The binder covered a largely helical patch on a bacterial iron-containing alcohol dehydrogenase, where alanine, leucine and valine side chains lay among charged residues and short loops.

Target sequence: MRILTSLQPHRIVFGCGCLTDALEYIASLPEVRIHLVSSPSQRTTIASMQHILDEKGFNVTVDDTISAEPTQAAFANALNKARQANPTCIVGLGGGSPLDVAKLLAAFLHNDQEVEDTFGINLLQGRNCHLICIPTTAGTGSEVSPNAILLDETARLKKGVISPYLVPDATFIDPELTRSLPPQVTAFTGMDALTHCIEAYTNRFAHPLVDLYALEGIRLCATFLARAVANGNDIEAREGMARASLYGGLCLGPVNTAAVHALAYPLGGEFHVPHGLSNAVLLPAVFRFNCEASPDRHAAVALALGVQQHASVSETAQAGAKALAALSRLCGLDCDLRRYGVVSETVPRMAEMAMTVTRLLRNNPREVTHADAEKLYRESLNL

The starting design was a three-helix minibinder of 63 residues: MDLSKEEFESYDDLYKGMRFALQAMASSDEEEAEKLLDQFFESVRKFAKKEGNKELYDLYSKN

This is the structural model for those sequences.
Amino acid sequence: MRILTSLQPHRIVFGCGCLTDALEYIASLPEVRIHLVSSPSQRTTIASMQHILDEKGFNVTVDDTISAEPTQAAFANALNKARQANPTCIVGLGGGSPLDVAKLLAAFLHNDQEVEDTFGINLLQGRNCHLICIPTTAGTGSEVSPNAILLDETARLKKGVISPYLVPDATFIDPELTRSLPPQVTAFTGMDALTHCIEAYTNRFAHPLVDLYALEGIRLCATFLARAVANGNDIEAREGMARASLYGGLCLGPVNTAAVHALAYPLGGEFHVPHGLSNAVLLPAVFRFNCEASPDRHAAVALALGVQQHASVSETAQAGAKALAALSRLCGLDCDLRRYGVVSETVPRMAEMAMTVTRLLRNNPREVTHADAEKLYRESLNL
Amino acid sequence: MDLSKEEFESYDDLYKGMRFALQAMASSDEEEAEKLLDQFFESVRKFAKKEGNKELYDLYSKN
């Protein structure tokens, strides 16, 4: 069994209403100056948090302008604001984008590195700022992961910073904060959480300690995702998806993702396809492609999705790909990406860009060549 | 359960239909699975309209 390192937040608090516990934790920090990083959709929650902390005598600054696709330029602007605020604690509140930005801000607050020099694994030099993450979506697992993703506009490709310094000191997961998410956002983020779990379980470097999180996350998504999409006020389904997101996030450090995510990055970078939609489109074809490399593991994924056992392991595994496509459809996802400008003529350059994502492609249980990448895009996109 | 004839009266009925559809389509041929999905989507749209849930209706109206 290979040596596994799993770095997690010192504190993970899970439960409906635990936003109150997050405020108490912040108030317990000595001499704290708080910089709250979020998006426009969270302004009501921000105002409530700010009011409570102001009444307790704490200094709170806010940057609630973080968009769904943060660029290097948007990060640079956010960093200038954070440095002017001179905080001792950065609190990320939101979906993956404001959380990723908050994680990077905490790492770069007192750091002279350029962000473009830190893309890759273990290139950050340190973090000298307390970091708290409070997710309002159930998807990216950014609230516990060592990953932060920015759009490189010049390369038209999403790029990741992977570092232990991006793991928060404390994470507060309050499923009540996800109730207001629109059905489509619920579906996108949930498919991302599912993909994290599947890619960890079928990974070339899969590990028994992570398999527990991965397999249960798959079961939770199969049970609760379509329910949460259909009724955002179904708190049991929201709690189930928040757990799946957490479990997927815990897989990202020790095992990480593979070919689905590698192929998704050009779709997001050039065509601005929502990340969860890209994953949902690519997942059945990549799963099918990978089945022969580890049939027993793919059959286990299929069973966790609710597939009945077939006569052979291989047949059970192949039915998993059908179940993934069906789940995307049950969540109301429209997998026709031509509306984003993704057409047959774009496939060769998408494949070329995907092949540069070597940190993820190396994790795939089956080698992906340029020709394989083109075939996978054409299969996924019906081109 | 015949999803083509389902008129969902509650979210609980919708949830049962979703689980049934997922399991049945994973065991069916691709053509039969597509028919089942289309029938289920029509039932979801009827339910969403009955509930006045525009976002849910719109989500299941793509195609």
């Amino acid at each position: 069994m290979r040596i596994l390192t799993s770095l997690q937040p010192h504190r993970i608090v899970f439960g409906c209403g635990c936003l109150t516990d997050a405020l108490e934790y912040i108030a317990s920090l000595p001499e704290v100056r708080i910089h709250l990083v979020s998006s426009p959709s969270q302004r009501t929650t921000i105002a409530s948090m700010q009011h409570i902390l102001d009444e307790k005598g704490f200094n709170v600054t806010v940057d609630d302008t973080i968009s769904a696709e943060p660029t290097q330029a948007a990060f640079a602007n956010a960093l200038n604001k954070a440095r002017q605020a001179n905080p001792t604690c950065i609190v990320g509140l939101g979906g993956g984008s404001p959380l990723d930005v908050a994680k990077l801000l905490a790492a770069f607050l007192h750091n002279d590195q350029e962000v473009e020099d830190t893309f890759g694994i273990n290139l950050l030099q340190g973090r000298n700022c307390h970091l708290i993450c409070i997710p309002t979506t159930a998807g990216t697992g950014s609230e516990v992961s060592p990953n932060a993703i920015l759009l490189d506009e010049t390369a038209r490709l999403k790029k990741g910073v992977i570092s232990p310094y991006l793991v928060p000191d404390a994470t507060f997961i309050d499923p009540e904060l996800t109730r207001s998410l629109p059905p489509q956002v619920t579906a996108f983020t949930g498919m991302d959480a599912l993909t994290h779990c599947i890619e960890a379980y079928t990974n070339r470097f899969a590990h028994p300690l992570v398999d527990l999180y991965a397999l249960e996350g798959i079961r939770l998504c199969a049970t609760f995702l379509a329910r949460a999409v259909a009724n955002g006020n179904d708190i049991e389904a929201r709690e189930g998806m928040a757990r799946a997101s957490l479990y997927g996030g815990l897989c990202l450090g020790p095992v990480n993702t593979a070919a689905v995510h590698a192929l998704a990055y050009p779709l997001g970078g050039e065509f601005h396809v929502p990340h969860g939609l890209s994953n949902a489109v690519l997942l059945p074809a990549v799963f099918r492609f990978n089945c022969e490399a580890s049939p027993d593991r793919h059959a286990a994924v299929a069973l966790a999705l609710g597939v009945q056992q077939h006569a052979s392991v291989s047949e059970t595994a192949q039915a998993g790909a059908k179940a993934l496509a069906a789940l995307s459809r049950l969540c109301g996802l429209d997998c026709d990406l031509r509306r984003y400008g993704v057409v047959s003529e774009t496939v060769p350059r998408m494949a070329e860009m995907a092949m540069t994502v070597t940190r993820l492609l190396r994790n795939n249980p089956r080698e992906v060549t340029h020709a394989d990448a083109e075939k996978l895009y054409r299969e996924s996109l019906n081109l | 359960m015949d999803l083509s004839k389902e008129e969902f009266e509650s979210y609980d009925d919708l949830y049962k239909g979703m689980r049934f559809a997922l399991q049945a389509m994973a065991s069916s041929d691709e053509e039969e699975a597509e028919k089942l999905l289309d029938q289920f989507f029509e039932s979801v749209r009827k339910f969403a309209k009955k509930e006045g849930n525009k976002e849910l209706y719109d989500l299941y109206s793509k195609n």

All the structures and outcomes described here were computed, and none was checked at the bench. Each design was made from the best one so far, called the template, and compared with it. Residues numbered up to 63 are the binder's, and all higher numbers are the target's.

## Design 1: Met18Arg

Met18Arg, in the first helix, gave a much higher predicted affinity. The methionine had rested on target Ala226, whereas the arginine lay against Arg227, despite their like charges. The whole binder shifted: Leu14 reached target Asn231, Ala21 met Leu330 and Met25 met Leu305, while Tyr15 lost its contact with Arg227 and its hydrogen bond to Asp234.

Two neighbouring positive charges are an unlikely source of improvement, so the benefit probably came from the new seating of the helix and its added nonpolar contacts. This design became the template.

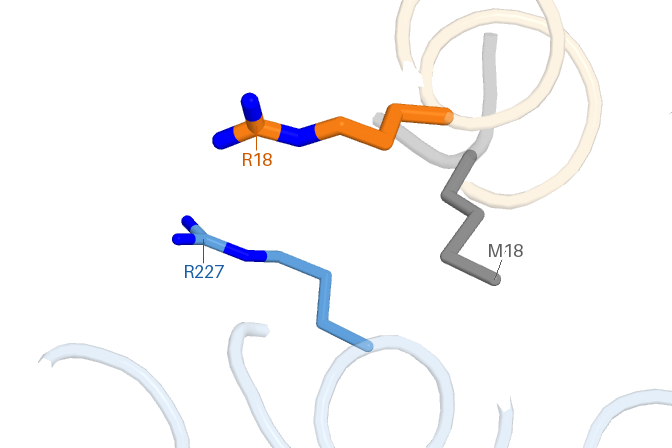
Met18Arg beside target Arg227, with the old binder laid onto the new pose; in the close-ups the old side chain is gray, the new one orange and the target's residues blue. Here and below, any dashes link polar atoms that lie close in one sampled model; only those that persist from model to model count as bonds in the text.

## Design 2: Val44Trp

With Val44Trp in the second helix, predicted affinity fell sharply. Valine had sat against target Ala230, and with tryptophan the binder could not be placed with confidence, leaving no new contacts to interpret. A plausible reading is that the bulky indole did not fit a space suited to valine. Val44 stayed.

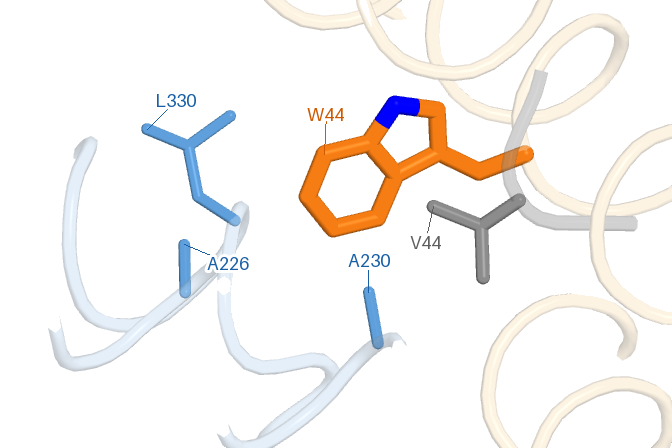
Val44Trp with target Ala226, Ala230 and Leu330.

## Design 3: Leu14Tyr and Ala26Ile

Combining Leu14Tyr and Ala26Ile in the first helix lowered predicted affinity. Leu14 had touched target Asn231; the tyrosine spread over Arg227, Ala230, Asn231 and Asp234 and hydrogen-bonded to both charged residues. Ala26 had only grazed the target loop from Gly306 to Gln308, while isoleucine settled on Gly306. Met25 also picked up target Ala222.

These added contacts did not explain the loss, and neither substitution could be blamed separately. Both were dropped.

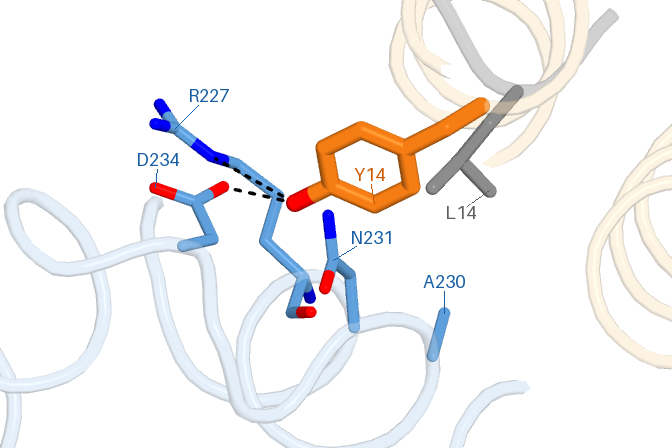
Leu14Tyr among target Arg227, Ala230, Asn231 and Asp234.

## Design 4: Leu37Val

Predicted affinity was higher with Leu37Val, in the second helix. Leucine and valine both lay against target Arg329 and Leu330, so the contacts alone offered no explanation. The shorter side chain may have fitted more comfortably between the helices while still covering the same nonpolar surface. Val37 joined Arg18 in the template.

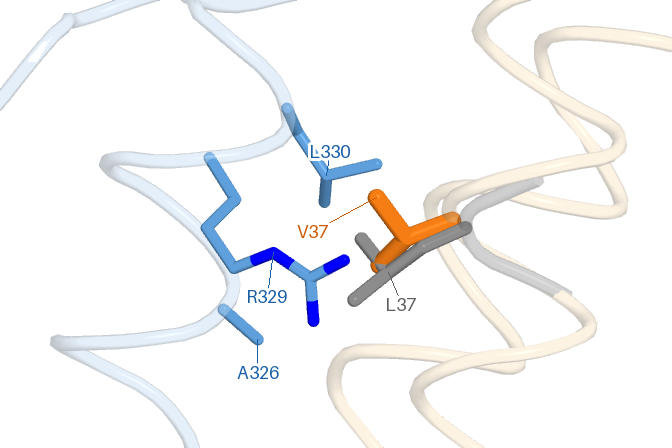
Leu37Val facing target Ala326, Arg329 and Leu330.

## Design 5: Phe40Tyr

Phe40Tyr, one turn further along, left predicted affinity about the same. Phenylalanine had contacted target Ala226 and Leu330. Tyrosine kept Leu330 and traded the packing on Ala226 for a hydrogen bond to its backbone. A hydroxyl gives up bonds to water as it enters an interface, which may have made this an even exchange. The template kept Phe40.

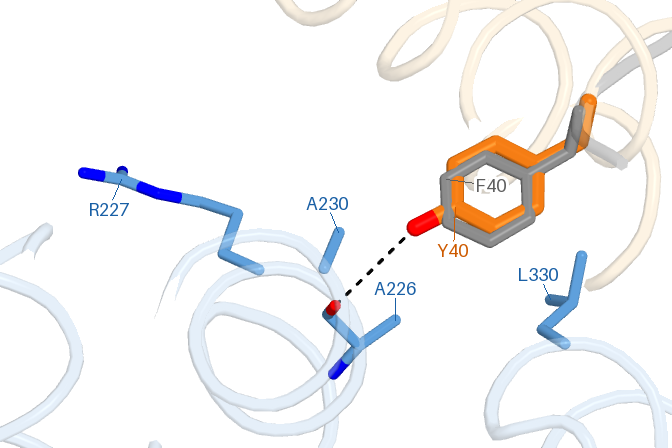
Phe40Tyr with target Ala226, Arg227, Ala230 and Leu330.

## Design 6: Tyr60Gln

The third-helix substitution Tyr60Gln made predicted affinity much lower. Tyrosine had covered target Val229, Leu330, Cys331 and Gly332 and formed a hydrogen bond to the Leu330 backbone. Glutamine kept none of this and merely brushed Ala230. Although it can form hydrogen bonds, it probably lacked the reach and the broad ring that this site favored. Tyr60 was retained.

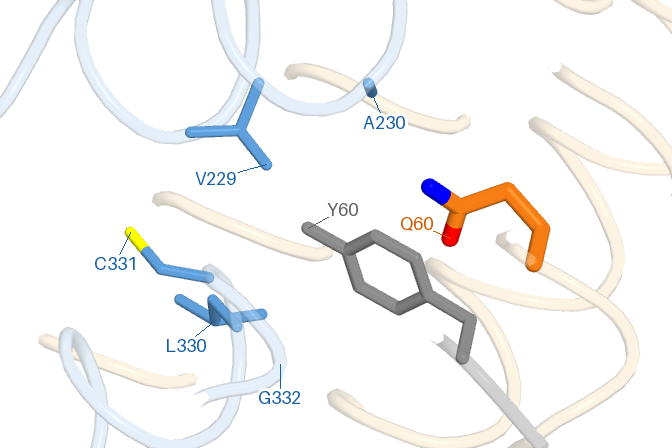
Tyr60Gln with target Val229, Ala230, Leu330, Cys331 and Gly332.

## Design 7: Glu55Tyr

Glu55Tyr, also in the third helix, made no appreciable difference to predicted affinity. Both side chains leaned on target Pro183, though binder Leu59 lost its own contact with that proline. Aromatic rings often stack well on proline, but here any benefit may have been offset by the neighbour's loss. The substitution was not kept.

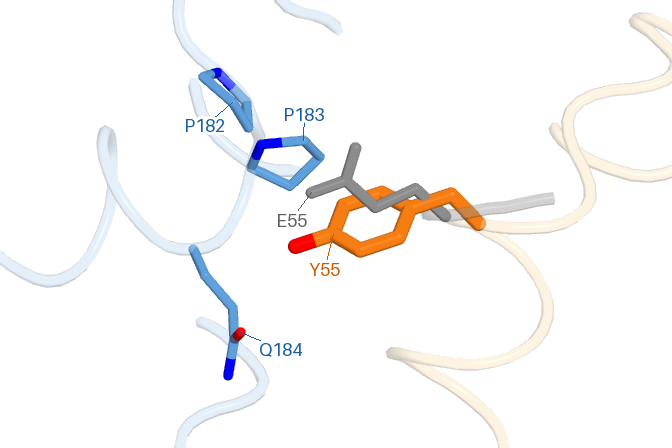
Glu55Tyr near target Pro182, Pro183 and Gln184.

## Design 8: Ser27Thr and Leu59Tyr

Together, Ser27Thr and Leu59Tyr raised predicted affinity. Position 27, in the loop after the first helix, had no lasting target contact in either form. In the third helix, Leu59 had touched target Pro183 and Gly332; tyrosine held those, added Gln184, Val229 and Cys331, and hydrogen-bonded to the Cys331 backbone. Elsewhere, the backbone of binder Ser28 gained a hydrogen bond to Lys322, and Tyr60 lost its packing against Leu330 and Gly332.

The new tyrosine, offering both a broad ring and a polar tip, seemed the likelier cause. However, it was never tried alone, and Thr27 could have helped by adjusting the loop. Both entered the template.

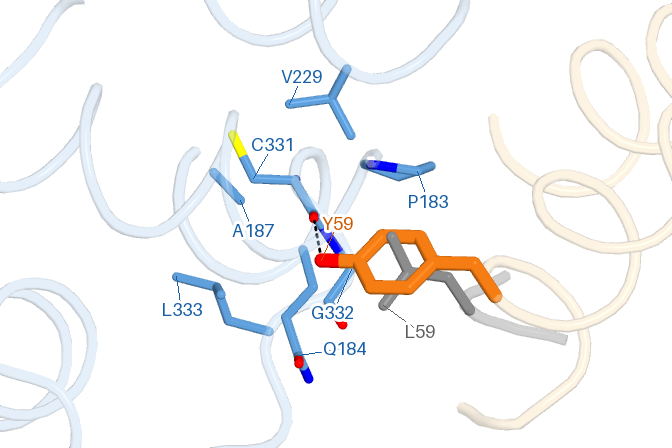
Leu59Tyr with target residues including Pro183, Gln184, Val229, Cys331 and Gly332.

## Design 9: Ala33Ile and Gln39Asn

Pairing Ala33Ile with Gln39Asn in the second helix left predicted affinity level. Alanine had made no stable contact, and isoleucine only skimmed target Ala326 and Arg329. Position 39 engaged nothing consistently before or after. Binder Ala26 gained a contact with Gln308, but these changes were apparently too peripheral to matter, and neither substitution was adopted.

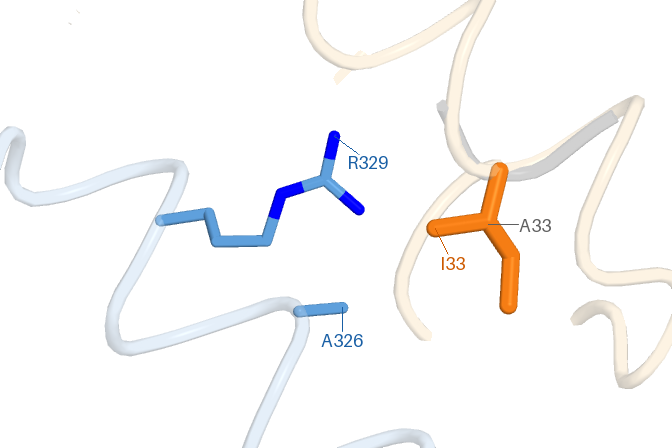
Ala33Ile near target Ala326 and Arg329.

## Design 10: Glu34Gln and Asn63His

With Glu34Gln and Asn63His, predicted affinity was essentially unchanged. In the second helix, the salt bridge from Glu34 to target Arg329 became a hydrogen bond from neutral glutamine. At the binder's C-terminus, asparagine had hardly reached Asp334, while histidine lay against Gly332 and Asp334 and bonded to the Gly332 backbone. Phe40 regained target Ala226, and Tyr60 lost Cys331.

A gain and a loss may have cancelled, or both substitutions may have been neutral. The template stood.

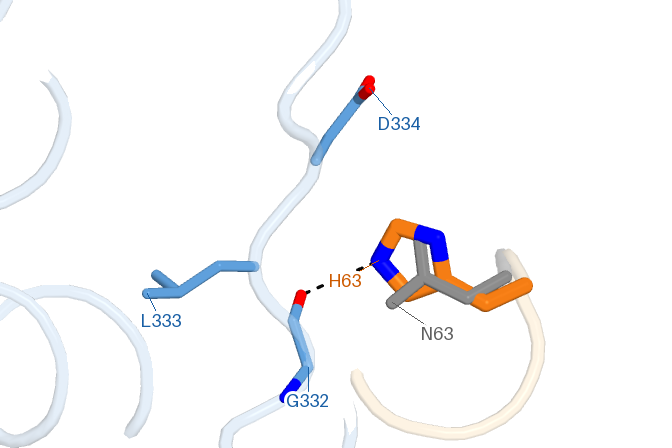
Asn63His beside target Gly332, Leu333 and Asp334.

## Design 11: Phe41Lys

Predicted affinity held steady with Phe41Lys in the second helix. The ring had rested on target Arg329, which the lysine scarcely touched, as might be expected of like charges. Meanwhile Phe40 recovered its contact with target Ala226, and Tyr60 those with Leu330 and Gly332. Either the ring contributed little or those adjustments compensated. Phe41 remained.

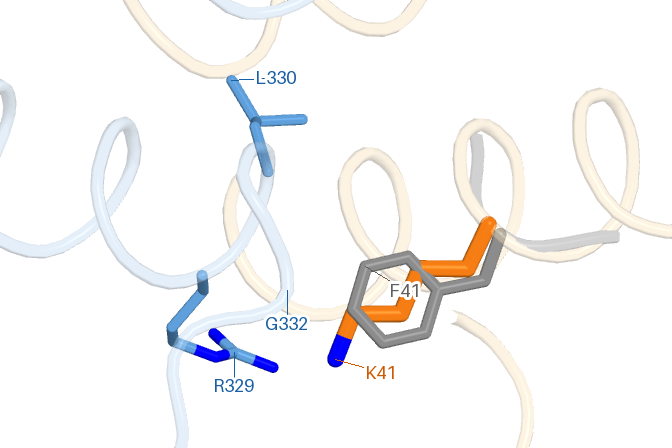
Phe41Lys with target Arg329, Leu330 and Gly332.

## Design 12: Phe20Tyr

Phe20Tyr had no clear effect on predicted affinity. Neither ring at this first-helix position made a persistent contact with the target, so the added hydroxyl presumably had no partner there. It was not carried forward.

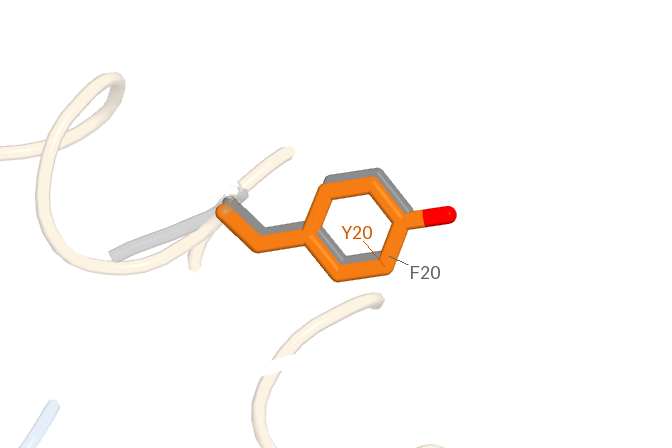
Phe20Tyr, with no target residue close enough to be drawn.

## Design 13: Ala33Ile

On its own, Ala33Ile gave about the same predicted affinity as the template. As in design 9, isoleucine just reached target Ala326 and Arg329, where alanine had made no regular contact. This argued against a benefit having been masked by Gln39Asn. Ala33 stayed.

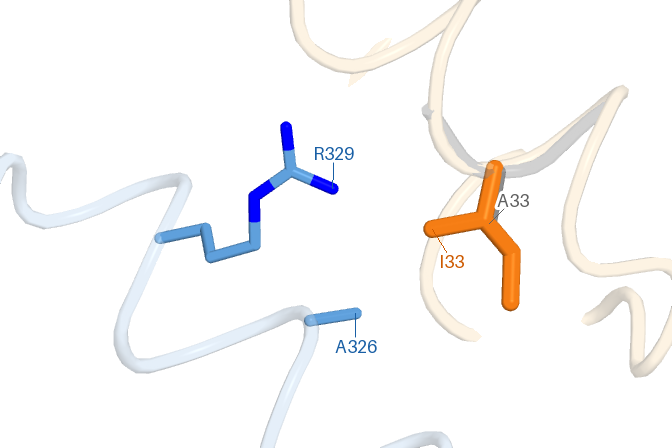
Ala33Ile with target Ala326 and Arg329.

## Design 14: Ser43Ala

Ser43Ala, in the second helix, neither raised nor lowered predicted affinity noticeably. Neither serine nor alanine held a target contact. Alanine generally favors helices, but any such advantage did not show at the interface, and the template kept serine.

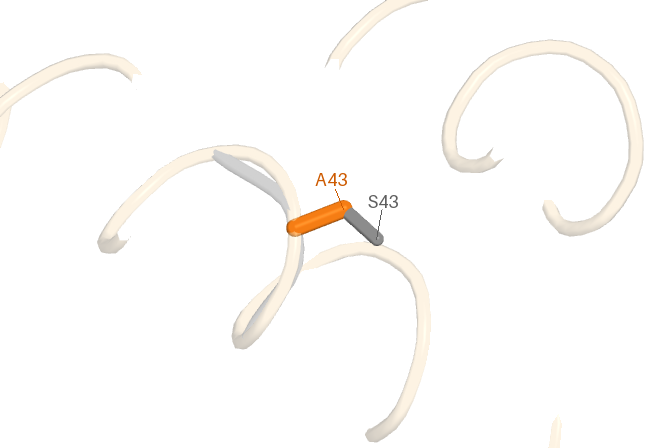
Ser43Ala, with no target residue near enough to show.

## Design 15: Ser10Asn and Gly17Ala

The first-helix pair Ser10Asn and Gly17Ala left predicted affinity much as it was. Neither position engaged the target steadily in either form. Phe40 regained target Ala226, while Arg18 lost a salt bridge to Asp234 that it had acquired in the template by this stage. That bridge was perhaps dispensable, or its loss was balanced by the packing. Neither substitution was kept.

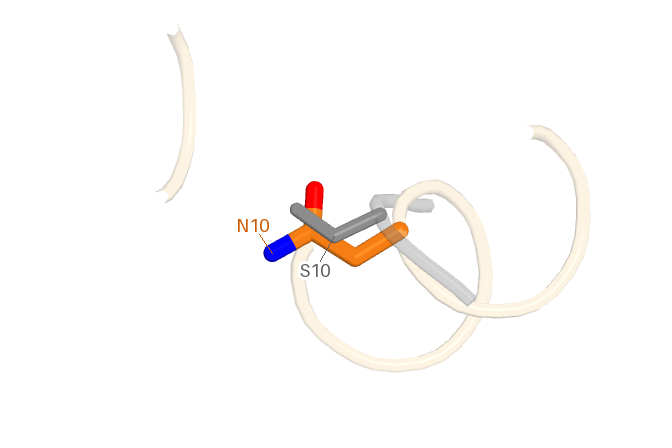
Ser10Asn, with no target residue within drawing range.

## Design 16: Glu30Leu and Glu55Val

After Glu30Leu and Glu55Val, predicted affinity was comparable to the template's. In the second helix, leucine rested on target Lys322, which glutamate had only brushed. In the third, valine nearly lost the contact that Glu55 had made with Pro183. The two small changes may have balanced, although design 7 had also suggested that position 55 was tolerant. The template was left alone.

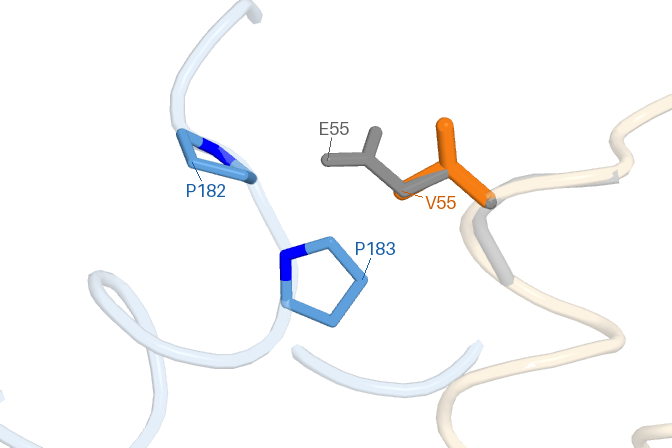
Glu55Val near target Pro182 and Pro183.

## The best design and what the predictions favored

Design 8 was the best overall, carrying Met18Arg, Ser27Thr, Leu37Val and Leu59Tyr. Its predicted affinity was much higher than that of the starting design, and its interface was modelled with confidence.

Final sequence: MDLSKEEFESYDDLYKGRRFALQAMATSDEEEAEKLVDQFFESVRKFAKKEGNKELYDYYSKN

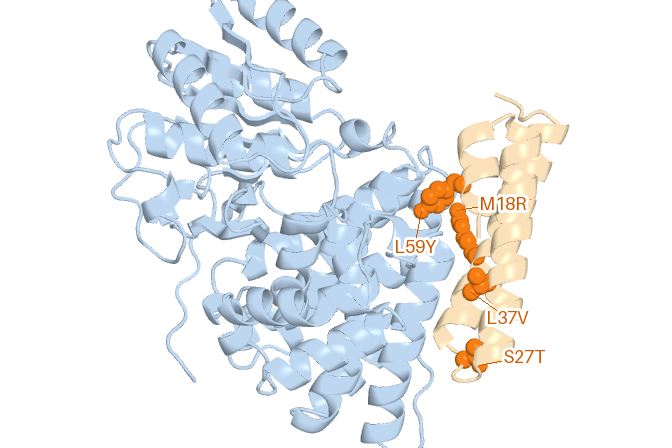
The whole final complex, with the target pale blue, the binder pale orange and the side chains that differ from the start as orange spheres.

The predictions favored a nonpolar core around target Leu330, covered by binder Ala21, Ala24, Met25, Val37 and Phe40, with Met25 also reaching Leu305, Ala323, Ala326 and Leu327. Compact side chains suited two sites on the second helix: valine was preferred to leucine at 37, and strongly preferred to tryptophan at 44, opposite target Ala230. Position 40 accepted phenylalanine or tyrosine. Near target Arg227 and Asp234, arginine was much preferred to methionine at 18, probably through its effect on the pose.

On the third helix, the favored arrangement had tyrosines at 59 and 60, their rings against target Val229 and Cys331, with hydrogen bonds to the backbone of Cys331 and Leu330 respectively. The evidence was direct for Tyr60, while Tyr59 shared its gain with Thr27. Positions 30, 33, 34, 41, 55 and 63 tolerated the substitutions tried, without benefit. The changes to avoid, on these predictions, were a bulky ring at 44, the combination of Tyr14 and Ile26 despite its extra contacts, and trading Tyr60 for a smaller polar side chain such as glutamine.